# A nanobody at the surface of a cupin

Target, Cupin: MAKCRVFAIDQGLKTVVEDGLYTKHLFGTNVSVSVVKFVAPKGPEIPAKAHHHGEEISLQIIGGCNVIEGPGLGDPEDPVTDMAPNMALVIPGGLSHYGENFMGPEGASMRLNVVTPPRAEFGPEDGAPYYPLKNRDDAA

Starting nanobody, numbered sequentially like the target: QVQLVESGGGLVQPGGRLRLSCAASGFTYTIRGMQWYRQSPGTERELVAAIRLSSDITDYGDSVKGRFTISRDNAKTTVYLEMNSLKPEDTATYYCSAIARNISYWGRGTQVTVSS

Structure prediction before any mutation:
């Protein structure tokens, strides 16, 4: 039968980019939760990649993030939401967005992203990489 | 050509003050944050202060809180670090960093030495 599952957000993260990006995903029936942790030195160098999905609630835990709405082309007119620890952001489903991460004194920027419907590409057994592993030139 | 140019470093006695500047030029994407890091020989770079240029949200390393202040000019192309009550452990090379499209850019650094 169904039971509660406990999830330690800063333990057992999967390496996506060594010295840069670590993630962990938890799946419920109707939502998924992704822990996304950027760390120095490579974390700030992970290229911006605009994406969209179902509705998201993003909680900033450590460090900061500017969440930018738009296609990721650096347009100064794109709307920006500044996230700091203890803030939560609701991102409407289908809205294209990306983040610029700011390392806190802990050397990291970490968020919990709750998304519905669940992000199937990060399934328990066969998840795909969350971000490109290459620099900006490879991401173009 | 992207450039970050630090200035204002030098030799100062304990308890003294310094003001560092970092001028940014040549960026084709909006700079959304600028930071100061420092590094002493044999250590890793550590965050000293950060400012988010869209909102002026600031953050500081624990060892400098209350003594250092980060600020920026109206054009958002220069950031400053006001360093008060300087201590020998503040001796380091201070680096300016800017973030544009989740990519960090670094200056060459300026030396700060606190010694009697």
């Amino acid at each position: 039968m169904a039971k509660c599952r406990v999830f330690a957000i800063d333990q057992g993260l999967k390496t996506v980019v060594e010295d840069g990006l670590y993630t962990k995903h938890l799946f419920g029936t109707n939502v998924s939760v992704s822990v996304v942790k950027f760390v120095a030195p490579k974390g700030p160098e992970i290229p911006a990649k605009a994406h969209h999905h179902g509705e998201e609630i993003s909680l900033q835990i450590i460090g900061g993030c500017n969440v930018i709405e738009g296609p990721g082309l650096g347009d100064p007119e794109d709307p920006v939401t500044d996230m700091a620890p203890n803030m939560a952001l609701v991102i409407p489903g289908g809205l294209s967005h990306y983040g610029e991460n700011f390392m806190g004194p802990e050397g990291a920027s970490m968020r919990l992203n709750v998304v519905t419907p669940p992000r199937a590409e990060f399934g328990p057994e066969d998840g795909a990489p969350y971000y490109p592993l290459k620099n900006r030139d490879d991401a173009a | 050509q992207v450039q970050l140019v630090e200035s204002g470093g030098g030799l100062v006695q304990p308890g003294g003050r310094l003001r560092l500047s970092c001028a940014a030029s040549g960026f084709t994407y909006t700079i959304r944050g600028m930071q100061w890091y420092r590094q002493s020989p044999g250590t890793e770079r550590e965050l000293v202060a950060a400012i988010r240029l869209s909102s002026d949200i600031t953050d500081y390393g624990d060892s400098v809180k209350g003594r250092f202040t980060i600020s920026r000019d109206n054009a958002k192309t220069t950031v400053y670090l006001e360093m008060n009550s300087l201590k020998p452990e503040d001796t380091a090379t201070y680096y300016c960093s800017a973030i544009a499209r989740n990519i960090s850019y670094w200056g060459r650094g300026t030396q700060v030495t606190v010694s009697s």

All structures and effects on binding described here were computed, not measured.

## Around target E100 and F102

The R32T/S104L variant was a poorer predicted binder than the starting design, which remained the reference. R32 in CDR1 had formed a salt bridge with target E100 and rested against I68, whereas S104 in CDR3 only grazed target P44 and E45. Threonine is too short and lacks the charge to replace that bridge. The variant had no reliable pose, however, so the loss could not be assigned to either mutation.

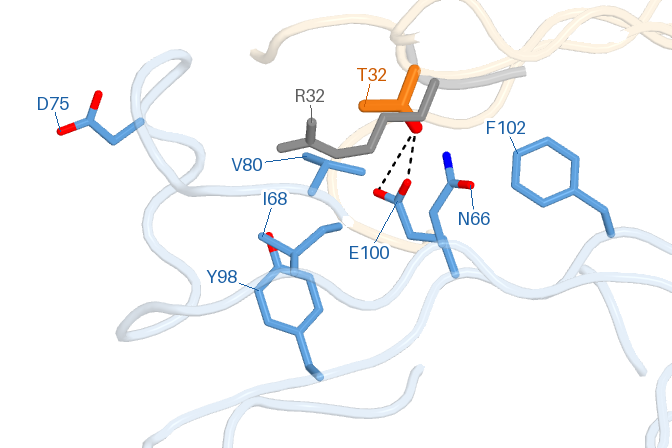
R32T near target I68, E100 and F102, with the old side chain gray, the new one orange and target residues blue. Throughout, dashed lines are the polar contacts of just the one model drawn; the description keeps to bonds found in a majority of the models.

S54R/I99Q made binding more likely, by the model, and became the reference. In CDR2, S54 had hydrogen-bonded to target D82. Arginine formed a salt bridge there and also reached target V80, lying against it and bonding to its backbone. In CDR3, Q99 kept the isoleucine's contact with target F102 while its amide added a hydrogen bond to the backbone of N101. Binder R32 gained contact with F102, and binder Y29 lost contact with target L73. Either mutation, or both, could have supplied the benefit.

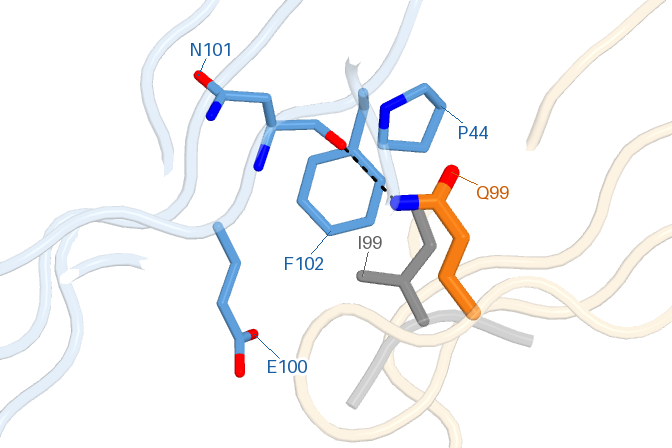
I99Q beside target E100, N101 and F102.

Adding G33R in CDR1 gave a better predicted binder and was carried forward. Glycine had scarcely met target F102, but arginine lay against the ring and hydrogen-bonded to the backbone of target M103. Binder S104 also gained a backbone hydrogen bond to target E45. The long side chain probably filled unused space while placing its polar tip beside an acceptor.

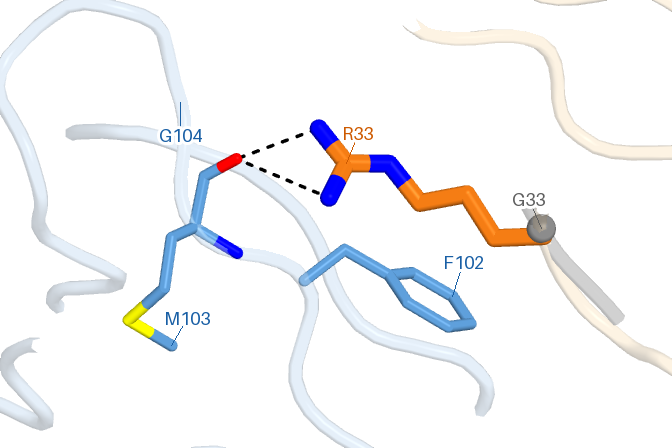
G33R with target F102, M103 and G104.

## CDR2 and the strands bearing target C65 and D82

R52H/R101K was far less likely to bind than the reference, by the model. R52 in CDR2 had linked the backbones of target C65 and M83 through hydrogen bonds while leaning on F102. R101 in CDR3 had bonded to the backbone of target G72 and, through its own backbone, to E100. Neither histidine nor lysine reproduces arginine's spread of donors, but no dependable pose emerged to show which change mattered.

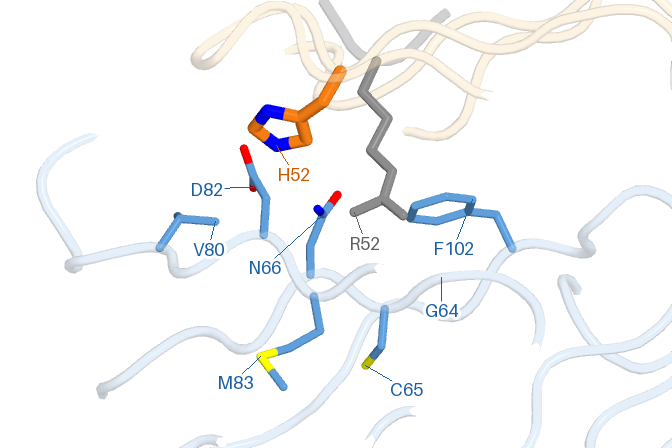
R52H among target C65, D82, M83 and F102.

The R52F/S104A pair also yielded a poorer predicted binder, although the drop was smaller. F52 sat against target G64, D82 and F102 but could not make the arginine's hydrogen bonds, and A104 lost the serine's hold on target E45. Binder R32 gave up contact with target F102 and gained N66, R54 no longer rested on V80, and R101 lost its bond to G72. Aromatic bulk apparently fitted at position 52, perhaps without making up for the missing polar contacts.

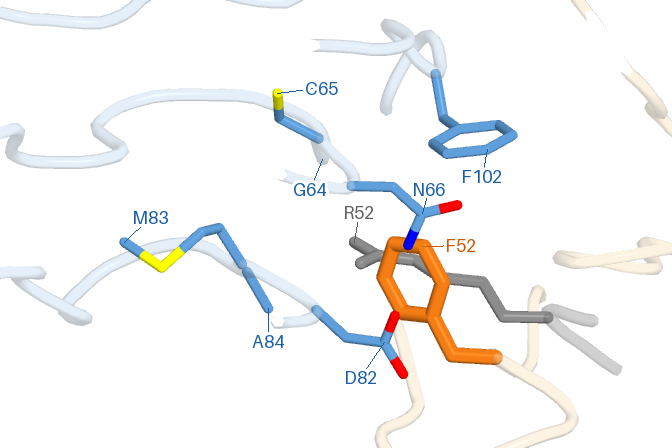
R52F near target G64, D82 and F102.

S55N alone made binding much less likely, by the model. This CDR2 serine had nestled against target D82 and hydrogen-bonded to it. Asparagine can also donate hydrogen bonds, yet the complex could no longer be placed with confidence, suggesting that the site needed a short side chain.

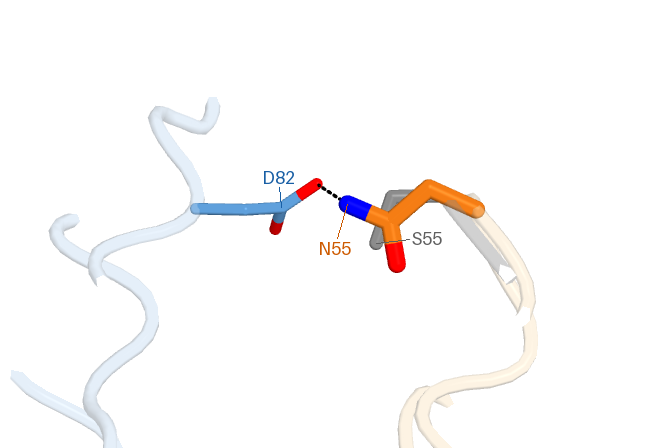
S55N next to target D82.

A far poorer predicted binder likewise came from S55R/S104D, which had no reliable pose. Arginine offered a charge complementary to target D82, but its size may have counted against it, as asparagine's seemed to. Aspartate, meanwhile, put a negative charge where S104 had contacted the acidic target E45. Crowding and repulsion were both plausible causes.

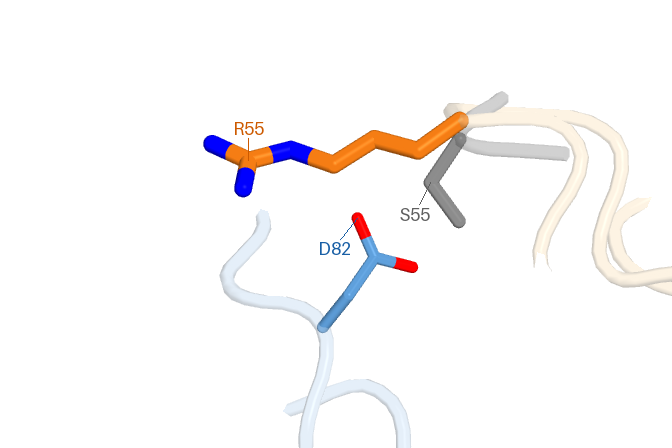
S55R by target D82, with the variant laid onto the reference pose.

With R54M/D59E, the modelled likelihood of binding fell steeply. Methionine kept a long, flexible chain but could supply neither the salt bridge to target D82 nor the bond to the V80 backbone. Glutamate lengthened a CDR2 residue that had rested on target P105. No trustworthy pose was obtained, and the two effects could not be separated.

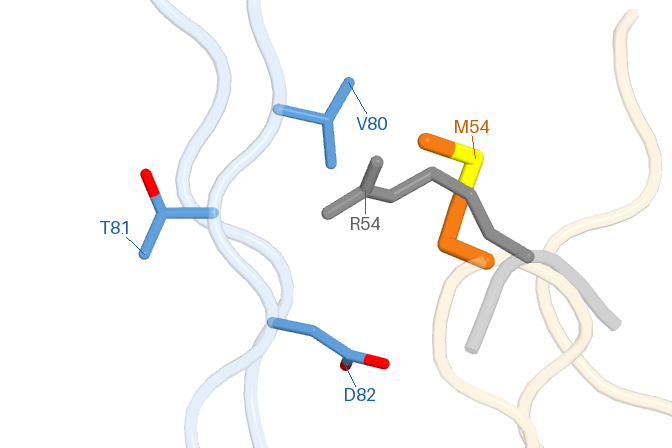
R54M alongside target V80, T81 and D82.

R52S/N102L, too, was a much poorer predicted binder, with an uncertain pose. Serine was presumably too short to link target C65 and M83 as R52 had. N102 in CDR3 had only brushed the target around P44–A48 and G99–N101, so position 52 had more to lose, though leucine was not tested alone.

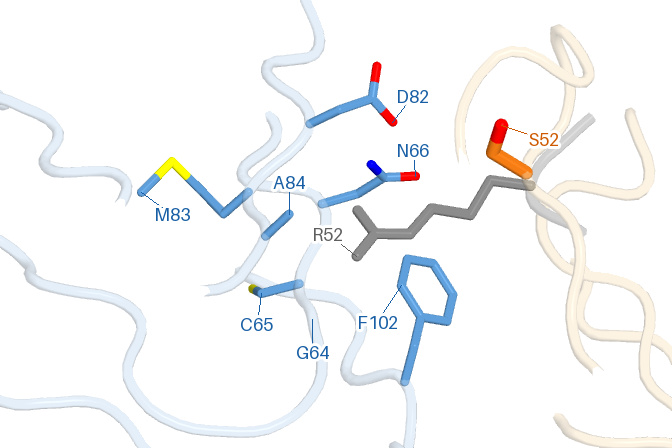
R52S near target C65, M83 and F102, with the variant laid onto the reference pose.

## The CDR arginines and the pocket beside target G99

The model rated R32W/N102H far less likely to bind and found no convincing pose. Tryptophan removed the charge that had paired R32 with target E100, and put a rigid ring system where a flexible chain had lain against E100 and F102. Histidine introduced a small polar ring at the loosely engaged binder position 102.

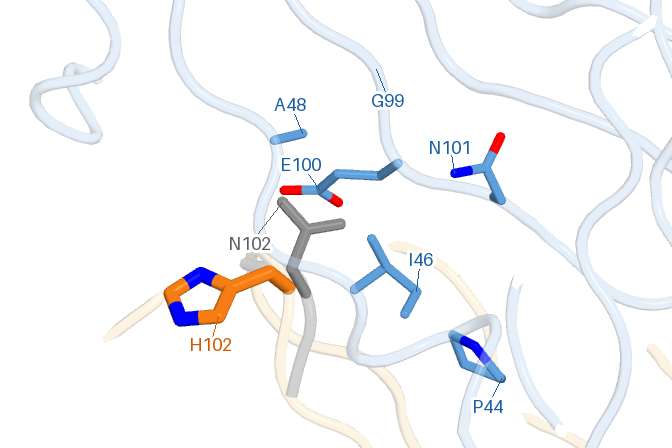
N102H near target I46, G99 and E100, with the variant laid onto the reference pose.

R52V by itself produced a far poorer predicted binder without a settled pose. Short, branched and nonpolar, valine could not bond to the backbones of target C65 and M83, and probably offered less contact with F102 than arginine or phenylalanine. This variant isolated the importance of position 52.

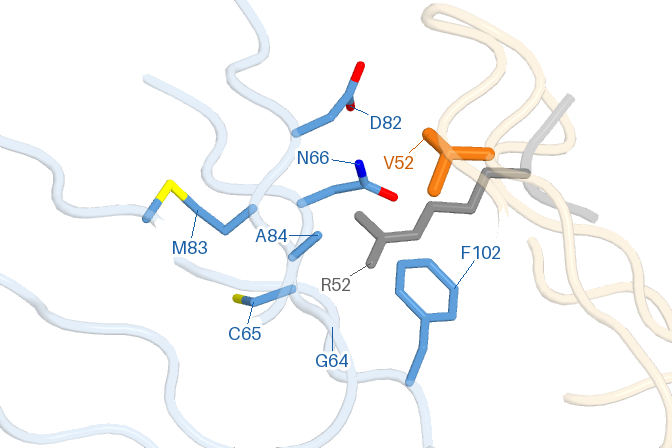
R52V facing target C65, M83 and F102.

Binding was also much less likely with R54L/N102S, by the model, and the pose was unreliable. Leucine might have suited target V80 but, like methionine, had no polar group for D82. Serine shortened a residue that already made little contact at binder position 102.

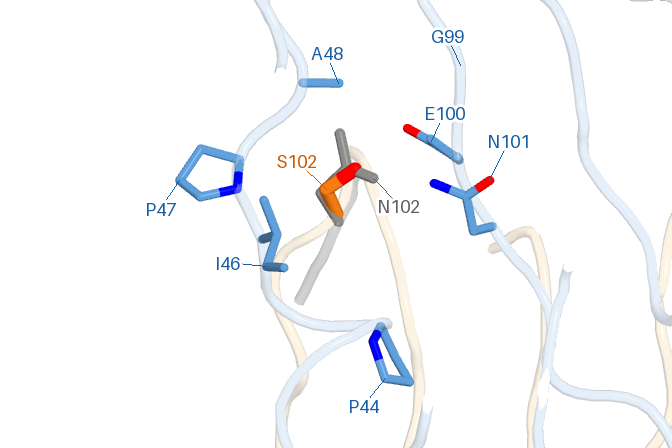
N102S near target P44, I46, G99 and E100.

Tested alone, R32W was a far poorer predicted binder, again lacking a dependable pose. It was therefore enough to account for the earlier R32W/N102H result, which said little about histidine. An aromatic neighbor for target F102 did not appear to compensate for losing the salt bridge to E100.

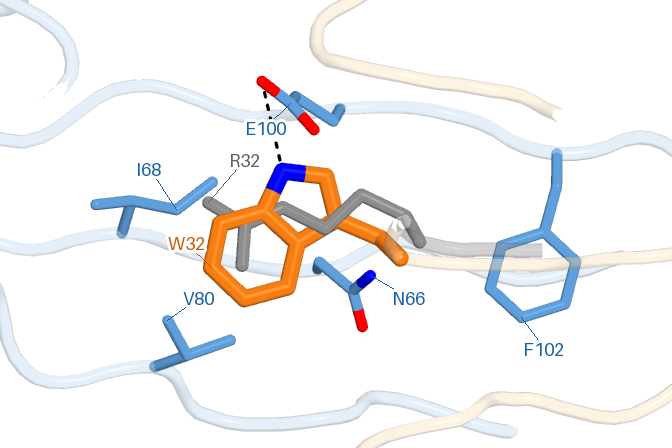
R32W among target I68, E100 and F102.

## From target D82 across to the P44–E45 helix

R33P/R54N left the nanobody far less likely to bind, by the model, with no clear pose. Proline removed the arginine that had met target F102 and M103, and may have distorted the binder's backbone. Asparagine lacked the reach and charge that R54 had brought to target V80 and D82.

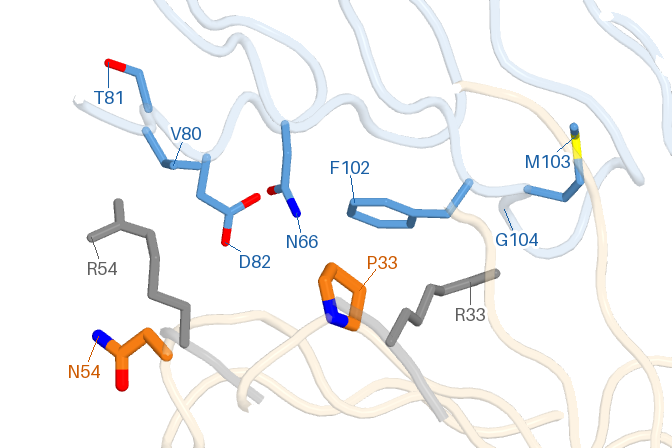
R33P and R54N with target V80, D82, F102 and M103.

The R52K/R54S variant was another much poorer predicted binder whose pose could not be trusted. Lysine preserved the positive charge at position 52, but its single amino group was probably ill suited to spanning target C65 and M83. Serine at 54 gave up the salt bridge to target D82. Since the starting design had docked with that serine, suspicion fell more on lysine, although the pair did not prove it.

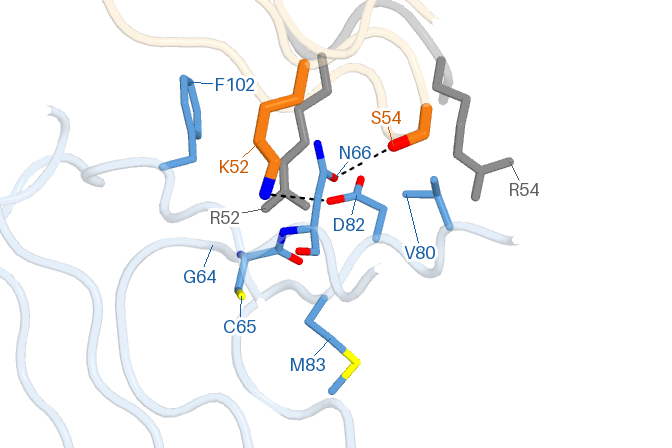
R52K and R54S near target C65, V80, D82 and M83.

N102Y/S104I gave a far better predicted binder and became the reference. Where asparagine had made only glancing contact, Y102 lay against target E45, I46, P47 and E100 and hydrogen-bonded to the backbone of G99. I104 kept the backbone hydrogen bond to target E45 and pressed against both P44 and E45. In CDR2, I57 also gained contact with target A84. The larger side chains seemed to fill a loosely occupied part of the interface, though their separate contributions were unknown.

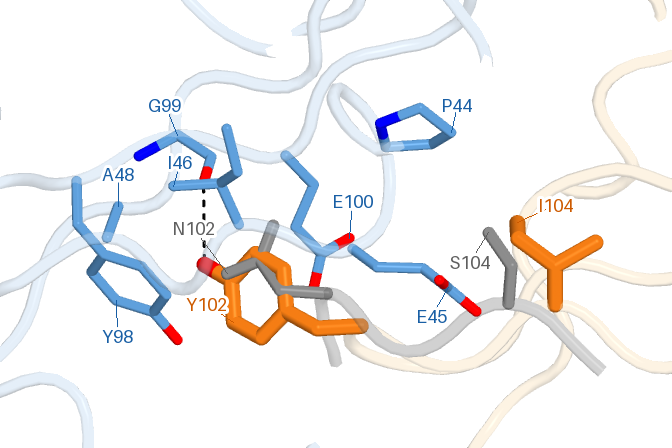
N102Y and S104I with target P44, E45, I46, G99 and E100.

## The interface as a whole

The best design carried G33R/S54R/I99Q/N102Y/S104I. It was a far better predicted binder than the starting nanobody, with a confidently modelled interface.

Final sequence: QVQLVESGGGLVQPGGRLRLSCAASGFTYTIRRMQWYRQSPGTERELVAAIRLRSDITDYGDSVKGRFTISRDNAKTTVYLEMNSLKPEDTATYYCSAQARYIIYWGRGTQVTVSS

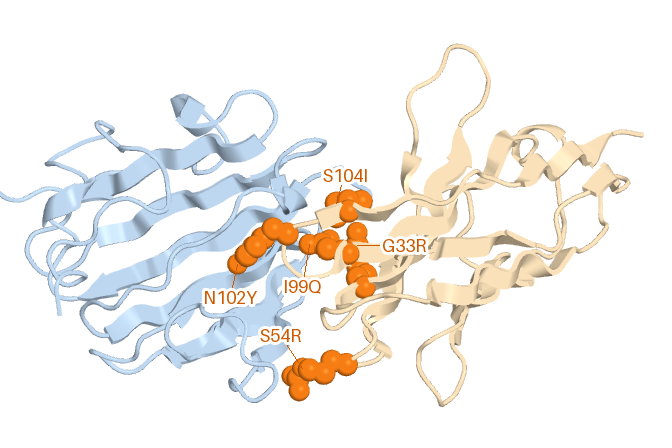
The final complex, with the target pale blue, the binder pale orange and side chains that differ from the start as orange spheres.

The predictions favored long side chains that combined surface contact with a well-placed polar group. Binder R32 and R54 paired with the target's acidic E100 and D82, while R33 and R52 lay against target F102 and bonded to nearby target backbone. Q99 played a similar role, and a small serine was preferred at binder position 55, beside D82. Toward the target's P44–P47 stretch, the model favored tyrosine at 102 together with isoleucine at 104. Binder L47, I57 and D59 completed the interface against target A84, G104 and P105.

The clearest changes to avoid, by these predictions, were replacing R32 or R52 and enlarging S55. Variants that removed R33 or R54, or put an acidic residue at binder position 104, also fared poorly, though always alongside another mutation.